Scientist: The target is a plasmid pRiA4b ORF-3 family protein from Leuconostoc, possibly one domain of it: MAEHTIYEIEAQLNDFKPTIRRRFIINGERSLAYLGYTLMAMFEMSGSHLFEFNDTVTILKDYSKKITFAIPTPNDSGPLASEIYNVFTNKIKTSLRDKDDTLNFVYDYGDAWEISLTVVNVEKKDISLQKIPFVSNGDGFGIIENIGGTHGLEDYAQAMKAGKGEAFDMYHNWLGDNLPDMDHFDLDELNSYLKNEVGFLKQQYENANWA

The starting antibody Fv, numbered sequentially along each chain, is: VH: QVQLVQSGAEVKKPGASVKVSCKASGYTSDFKFLSWVRQAPGQGLEWMGVISPLNFAVYAQKLQGRVTMTTDTSTSTAYMELRSLRSDDTAVYYCARLKGDSLDVWGQGTTVTVSS VL: DIQMTQSPSSLSASVGDRVTITCRASEDIKNLLSWYQQKPGKAPKLLIYAASKLQTGVPSRFSGSGSGTDFTLTISSLQPEDFATYYCQQADSPITFGQGTKLEIK

Backbone model:
Amino acid sequence: MAEHTIYEIEAQLNDFKPTIRRRFIINGERSLAYLGYTLMAMFEMSGSHLFEFNDTVTILKDYSKKITFAIPTPNDSGPLASEIYNVFTNKIKTSLRDKDDTLNFVYDYGDAWEISLTVVNVEKKDISLQKIPFVSNGDGFGIIENIGGTHGLEDYAQAMKAGKGEAFDMYHNWLGDNLPDMDHFDLDELNSYLKNEVGFLKQQYENANWA
Amino acid sequence: QVQLVQSGAEVKKPGASVKVSCKASGYTSDFKFLSWVRQAPGQGLEWMGVISPLNFAVYAQKLQGRVTMTTDTSTSTAYMELRSLRSDDTAVYYCARLKGDSLDVWGQGTTVTVSS
Amino acid sequence: DIQMTQSPSSLSASVGDRVTITCRASEDIKNLLSWYQQKPGKAPKLLIYAASKLQTGVPSRFSGSGSGTDFTLTISSLQPEDFATYYCQQADSPITFGQGTKLEIK
Repeated sequence: MAEHTIYEIEAQLNDFKPTIRRRFIINGERSLAYLGYTLMAMFEMSGSHLFEFNDTVTILKDYSKKITFAIPTPNDSGPLASEIYNVFTNKIKTSLRDKDDTLNFVYDYGDAWEISLTVVNVEKKDISLQKIPFVSNGDGFGIIENIGGTHGLEDYAQAMKAGKGEAFDMYHNWLGDNLPDMDHFDLDELNSYLKNEVGFLKQQYENANWA
Repeated sequence: QVQLVQSGAEVKKPGASVKVSCKASGYTSDFKFLSWVRQAPGQGLEWMGVISPLNFAVYAQKLQGRVTMTTDTSTSTAYMELRSLRSDDTAVYYCARLKGDSLDVWGQGTTVTVSS
Repeated sequence: DIQMTQSPSSLSASVGDRVTITCRASEDIKNLLSWYQQKPGKAPKLLIYAASKLQTGVPSRFSGSGSGTDFTLTISSLQPEDFATYYCQQADSPITFGQGTKLEIK
């Protein structure tokens, strides 16, 4: 094993209760895109949508700037394109350096799933890269694709609590018999497939033609 | 510990440009904010600007328009380019890590001589 | 820009002396002041940050005080290795240095 700079990060889905969250470690030399794949794997995102990261950089007392890291598209030529950085070529350590640094992740511009990231710790560790990313704890299931964002997810959660009625029947008809349990979280299960799912998402995004 | 290693000395003619590099190395190989400071022979320290790892910079007002600071996070290297050089740009150029409000780690300096 | 004026411009002192160097800001900079030591041919070295906090690895004979516009660097018992030029630096808007104080040891 070799010594690597390891980030411990708290990730939380915005605008949903009870809180869906993950605490995990990741190699800071990975791209921001790789962080995105890790978040998707941890939060039940299928990787069928565009995503971005949003950061606010503050230098000295009065100098702040908002920036975006996104998937480059062929038509990014306007003034906003000059403010958008390539998510594949920028590393996690470009945005996240110290404890308490934050970053915002957006997946699916239609449903606008937002995850807030906070750095809990940064340290050099003698660890195998084959063992990371790794989740240390978490709560809740994740998102449901195409359900209409956190508002739709809240409606789903209420229907599942009722266990009957028109809303429940609609979701059962749409999603089938294996309805997600919004409270489900199994740490060992997640870690058993996490690295393979990240690898699949990496191939999916990096071999795609996002035109 | 973090070390900042700068590129070698440069001799330039008036009107030319110079680009000085600053590479971070050590246990934390990346810098959060990197500042540039110059010192003319026999003179004091003059702050030039600061760059973030996301290529956003704040420049000293008197250098605005002549200086560009950039970073390459893949190589942990920052660059300072000064254009339209004059003889009074002759100085030692330092990079230094900005931590909070202070410059806590300094490079060894790069001498730039501008002479006709 | 906030101007930083150091006093004195130079001084001579003997080993063991107590030395004070002052720095005055043209505007209130709270505690956003740092002190640096620079020896001939070398890069500056951070001594004091946040007006009074000692940087790691700096000897305890160095201390800083002040807030607002008036700041002082003190060396309680001067050593031969303290021969250097000393600079103050503010970070309120955005960064400026004092003109320096050259300390010569007799």

Nothing is measured in a lab: the structures are predicted, and each effect is judged by how a model scores the interface.

What does VH F56D do?

Colleague: It scores below the starting design. VH F56, in CDR-H2, rests against the target's K65, whereas the aspartate variant has no reliable pose. A charge partner for lysine sounds attractive, but the ring's broad surface probably matters more.

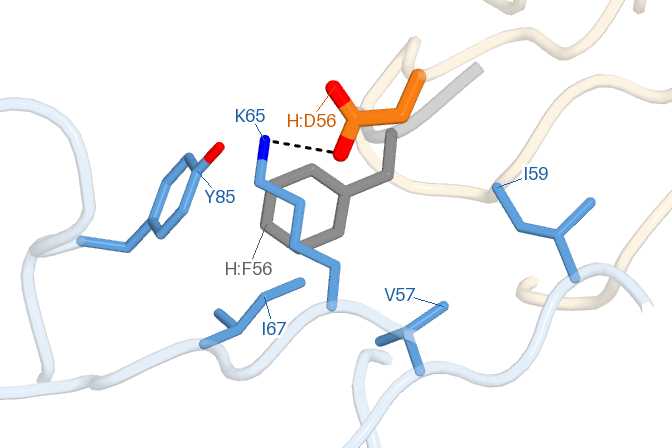
VH F56D near target V57, I59 and K65, with the old side chain gray, the new one orange and target residues blue. Here and below, any dashes link polar atoms that lie close in one sampled model; some don't hold up in repeat predictions, and the text doesn't count them.

Scientist: And VH T28Q+F31R, in CDR-H1?

Colleague: The pair scores below the parent sequence. VH T28 has no stable contact, while VH F31 hydrogen-bonds through its backbone to target R97. The variant cannot be placed confidently. Arginine beside R97 might be repelled, but either substitution could be responsible.

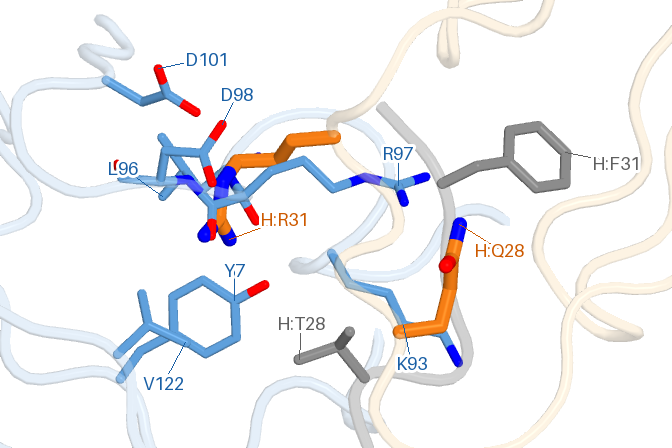
VH T28Q+F31R overlaid on the parent's pose, near target R97, D98 and D101.

Scientist: What about VH G26I?

Colleague: It scores level with the parent sequence. Neither residue holds a contact from this CDR-H1 position, so the extra bulk seems to have nothing to meet.

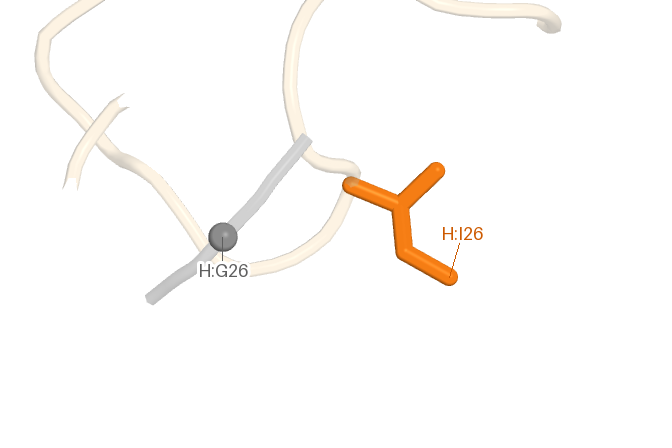
VH G26I, with no target residue close enough to draw.

Scientist: How does VH L54N+L98Y fare?

Colleague: That scores below the parent sequence. VH L54, in CDR-H2, sits against the target's I67, F69 and T94, and VH L98, in CDR-H3, against its L60. The pose becomes uncertain, perhaps because polar groups suit these largely hydrophobic surfaces poorly.

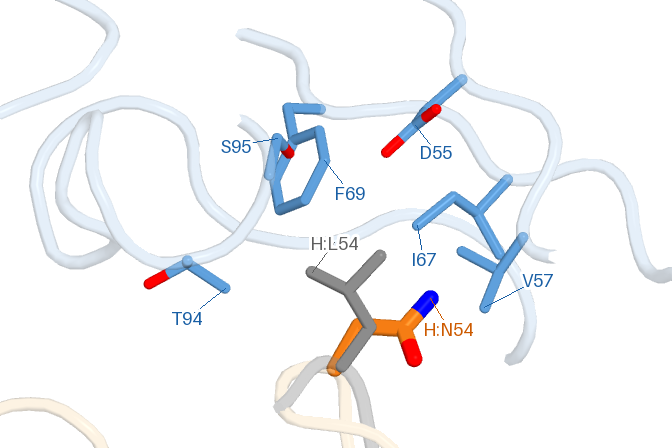
VH L54N overlaid on the parent's pose, near target I67, F69 and T94.

Scientist: What happens with VH N55D?

Colleague: It scores above the parent sequence and is carried forward. Neither side chain engages the target steadily, but neighboring VH F56 gains contacts with target Y63 and S64. The effect looks indirect, possibly a shift in how CDR-H2 sits.

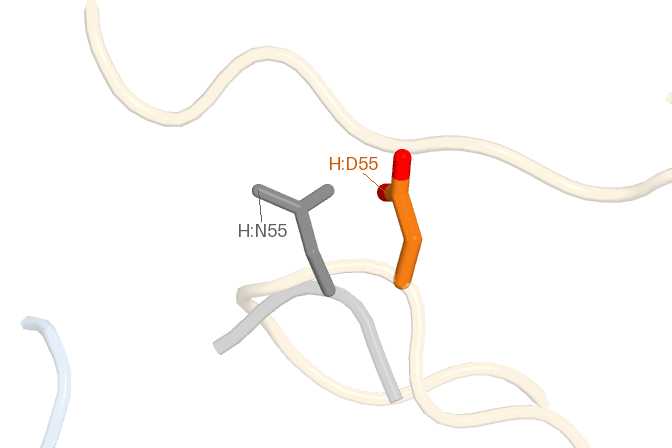
VH N55D, with no target residue close enough to draw.

Scientist: And VH K99H, in CDR-H3?

Colleague: The score is essentially unchanged. The lysine only grazes target D98 and the histidine has no lasting contact, so there seems little to lose. The parent sequence stays.

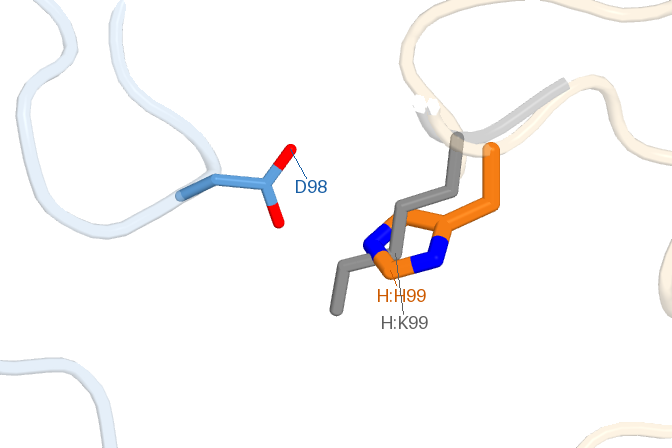
VH K99H beside target D98.

Scientist: What does VL P94F do in CDR-L3?

Colleague: It scores about even with the parent sequence and is not kept. The proline brushes target L60 and Y63, while phenylalanine lies against D62 and adds a backbone hydrogen bond to it. VH F56 gains target I67, but VH F33, L54 and F56 each lose a hydrophobic contact, so the changes may cancel.

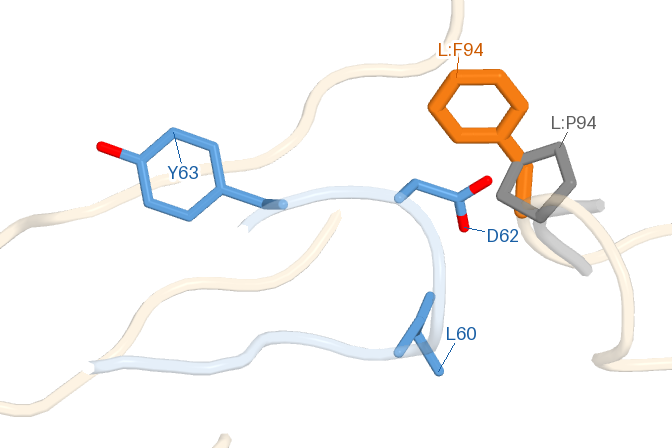
VL P94F near target L60, D62 and Y63.

Scientist: How about VH F56L+VL I95N?

Colleague: This step scores far below the parent sequence. VH F56 spans the target's V57, I59, Y63, S64 and K65, and VL I95 touches its L60. No dependable pose remains. Losing the ring and putting an amide against leucine could both hurt.

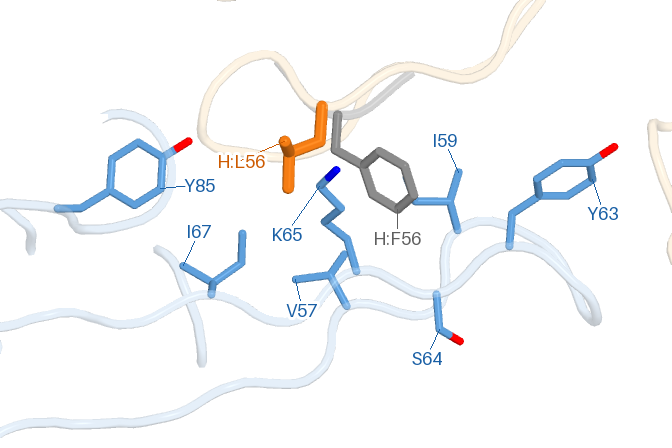
VH F56L near target V57, I59, Y63, S64 and K65.

Scientist: And VH L54F+L98F?

Colleague: Together they score below the parent sequence. VH F54 keeps the leucine's contacts with target I67, F69, Y85 and T94 and adds V57, while VH F98 still meets L60. The contacts don't explain the drop, though one ring or both may fit awkwardly.

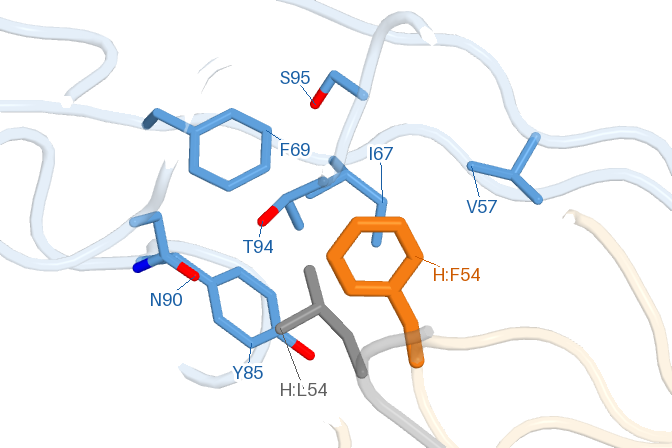
VH L54F near target V57, I67, F69, Y85 and T94.

Scientist: What comes of VH F31P+K99H?

Colleague: It scores above the parent sequence, and both substitutions are kept. VH P31 retains the backbone hydrogen bond to target R97, and VH H99 stays clear of the target. VH T28 now reaches target V122 and E123, and VH S29 bonds to the backbone of R97. Since VH K99H alone is neutral, proline is the likelier cause, perhaps by restraining CDR-H1 in a useful shape.

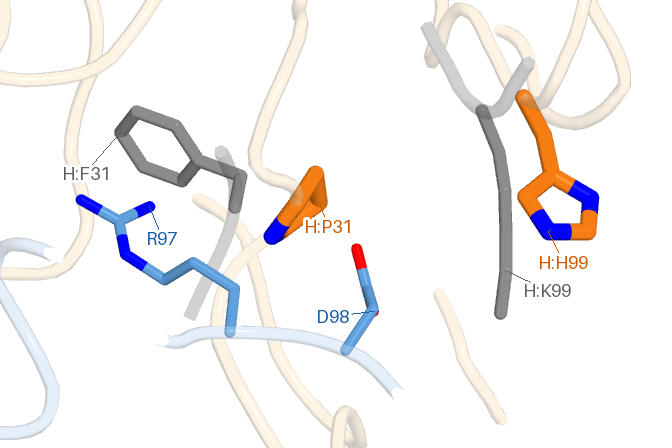
VH F31P+K99H near target R97 and D98.

Scientist: What about VH L34I+F56Y?

Colleague: This scores above the parent sequence and replaces it. VH position 34 makes no steady contact either way. VH Y56 keeps all the phenylalanine's packing and adds a hydrogen bond to the backbone of target S64, while VH K32 gains one to the backbone of S95. The hydroxyl is a plausible contributor, but neither substitution is tested alone.

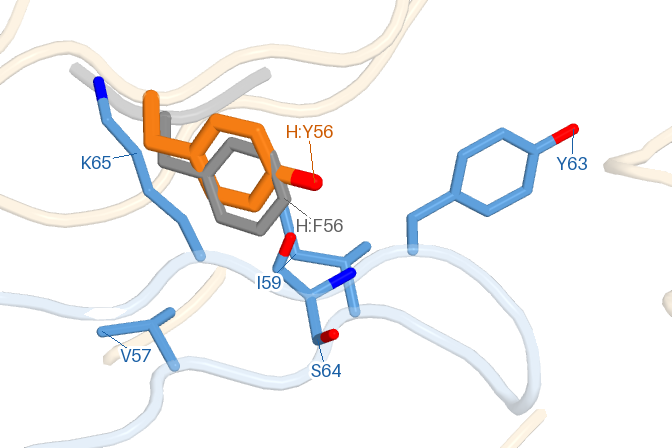
VH F56Y near target V57, I59, Y63, S64 and K65.

Scientist: And VH T28V+VL L32Q?

Colleague: They score on a par with the parent sequence, which stays. Valine, shaped much like threonine, preserves the backbone bond to target T5 and the packing on V122 and E123. VL position 32, in CDR-L1, remains out of contact. VH S29, D30 and K32 each lose a hydrogen bond without evident cost.

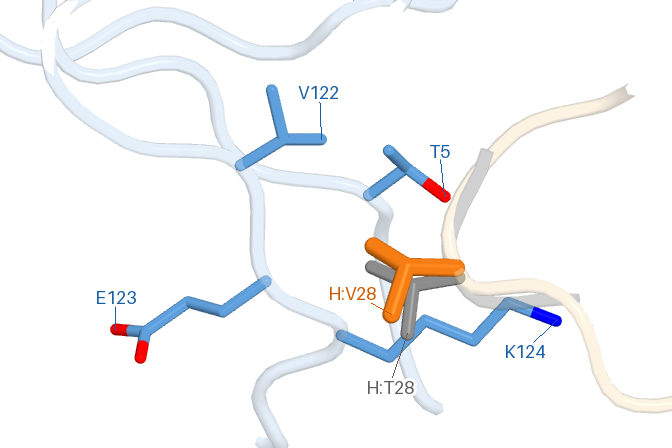
VH T28V near target T5, V122, E123 and K124.

Scientist: How does VH K32N+VL A91Y do?

Colleague: It scores far below the parent sequence. VH K32 lies along target R97 and bonds to the backbone of S95, while VL A91, in CDR-L3, just skims target L60. The variant has no trustworthy pose. Asparagine may be too short, tyrosine too bulky, or both.

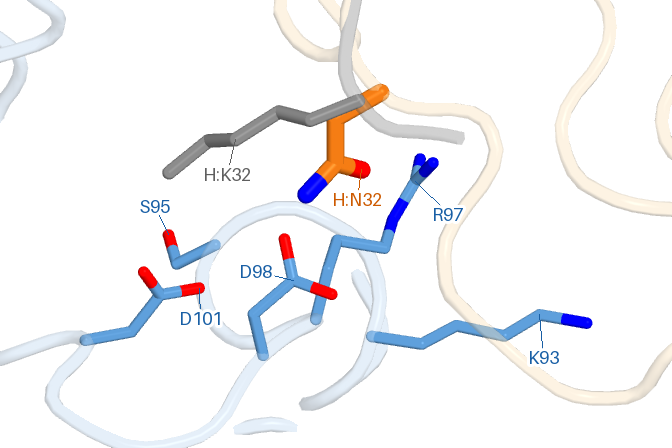
VH K32N overlaid on the parent's pose, near target S95, R97 and D101.

Scientist: What about VH P31N?

Colleague: On its own it scores far below the parent sequence. The backbone bond to target R97 survives, but VH T28 loses target T5, V122 and E123. That supports the idea that proline works by shaping the loop.

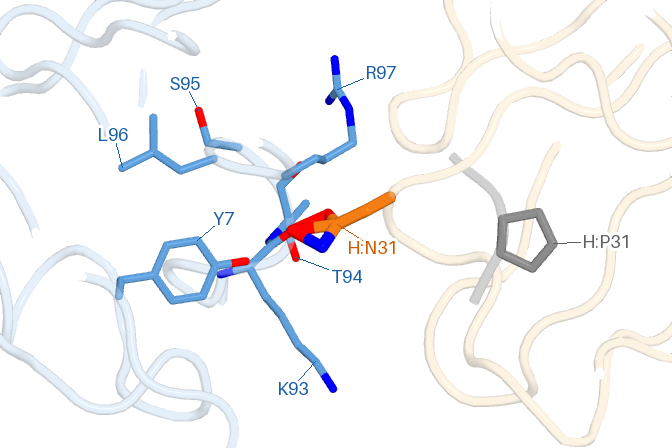
VH P31N near target Y7, S95 and R97, with the parent overlaid on the new pose.

Scientist: And VH T28D+L54F?

Colleague: The result scores far below the parent sequence. VH D28 loses the threonine's contacts, possibly repelled by target E123, and VH S29 lets go of target Y7 and R97. VH D30 now pairs with target K93 but also nears the like-charged E29. VH F54 keeps its packing, adding target V57 and a backbone bond to Y85. A displaced CDR-H1 may be the problem, though either substitution could contribute.

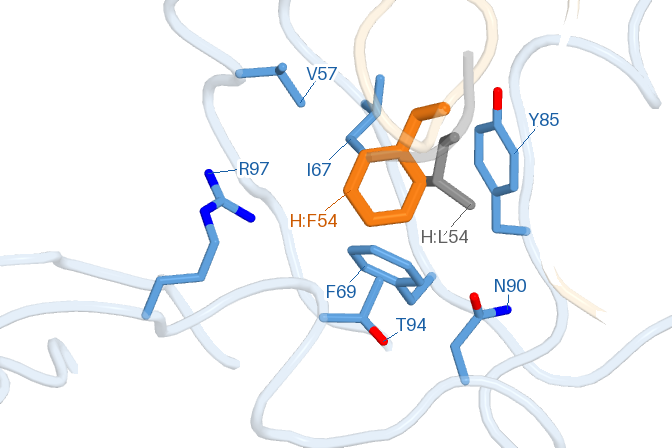
VH L54F near target V57, I67, F69, Y85 and R97.

Scientist: What does VH S29F+L54V do?

Colleague: It too scores far below the parent sequence. VH S29 hydrogen-bonds to target Y7 and the backbone of R97, whereas phenylalanine, lacking a hydroxyl, merely brushes K93. VH T28 also comes away. The shorter VH V54 touches target V57 and I67 but misses F69, Y85 and T94. Both loops lose contacts, so the blame cannot be divided.

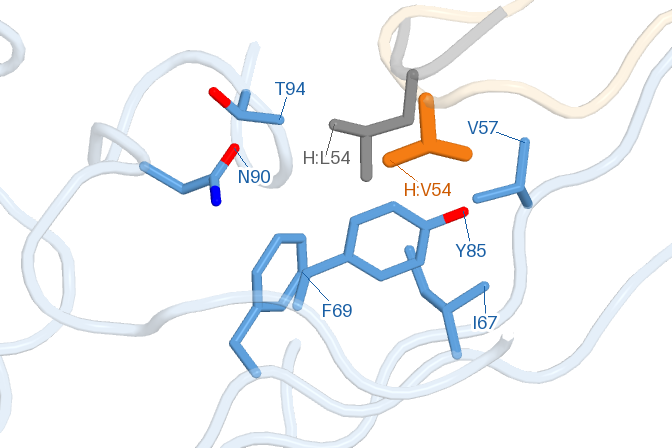
VH L54V near target V57, I67, F69, Y85 and T94.

Scientist: And VH Y56W+VL I95Q?

Colleague: That scores below the parent sequence. Tryptophan covers the same target residues but lacks the bond to S64. VL Q95 still meets target L60, and VH W47 joins it there, but VH L98 loses that contact. The missing hydroxyl and a polar group against leucine are both plausible costs.

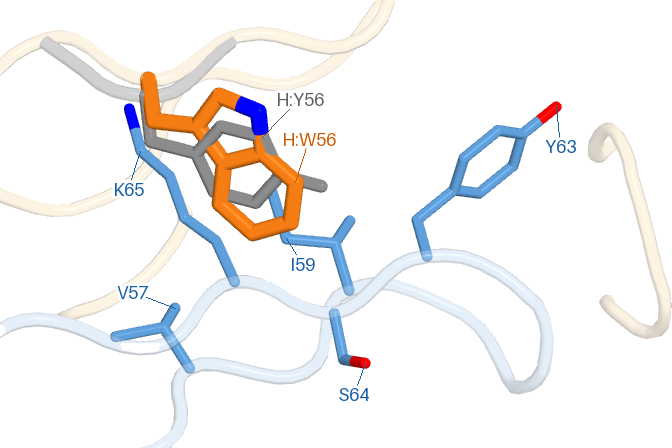
VH Y56W near target V57, I59, Y63, S64 and K65.

Scientist: Which design is best overall?

Colleague: The one carrying VH F31P+L34I+N55D+F56Y+K99H. It scores far above the start, with a confidently predicted interface: VH: QVQLVQSGAEVKKPGASVKVSCKASGYTSDPKFISWVRQAPGQGLEWMGVISPLDYAVYAQKLQGRVTMTTDTSTSTAYMELRSLRSDDTAVYYCARLHGDSLDVWGQGTTVTVSS VL: DIQMTQSPSSLSASVGDRVTITCRASEDIKNLLSWYQQKPGKAPKLLIYAASKLQTGVPSRFSGSGSGTDFTLTISSLQPEDFATYYCQQADSPITFGQGTKLEIK

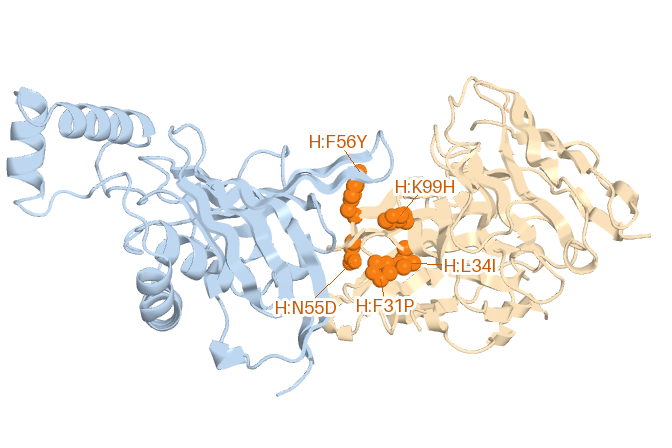
The final complex, with the target pale blue, the binder pale orange and side chains that differ from the start as orange spheres.

Scientist: So what does this target want from a binder?

Colleague: The predictions favor hydrophobic cover for the target's V57 to F69 stretch. That means an aromatic ring at VH 56, with tyrosine able to bond to S64, leucine at VH 54, and VH L98 and VL I95 against L60. Aspartate at VH 55 appears to help indirectly. VH F33 on target V57 and I59, and the VL D92 salt bridge to K61, also contribute contacts but are untested.

They also favor a CDR-H1 shaped to lie along target R97 and reach V122, with proline at VH 31, serine at 29, lysine at 32, and threonine or valine at 28.

They disfavor aspartate at VH 56 and asparagine at VH 31. On evidence from paired substitutions only, also avoid resizing VH 54, an acid at VH 28, bulk at VH 29, and polar side chains against target L60.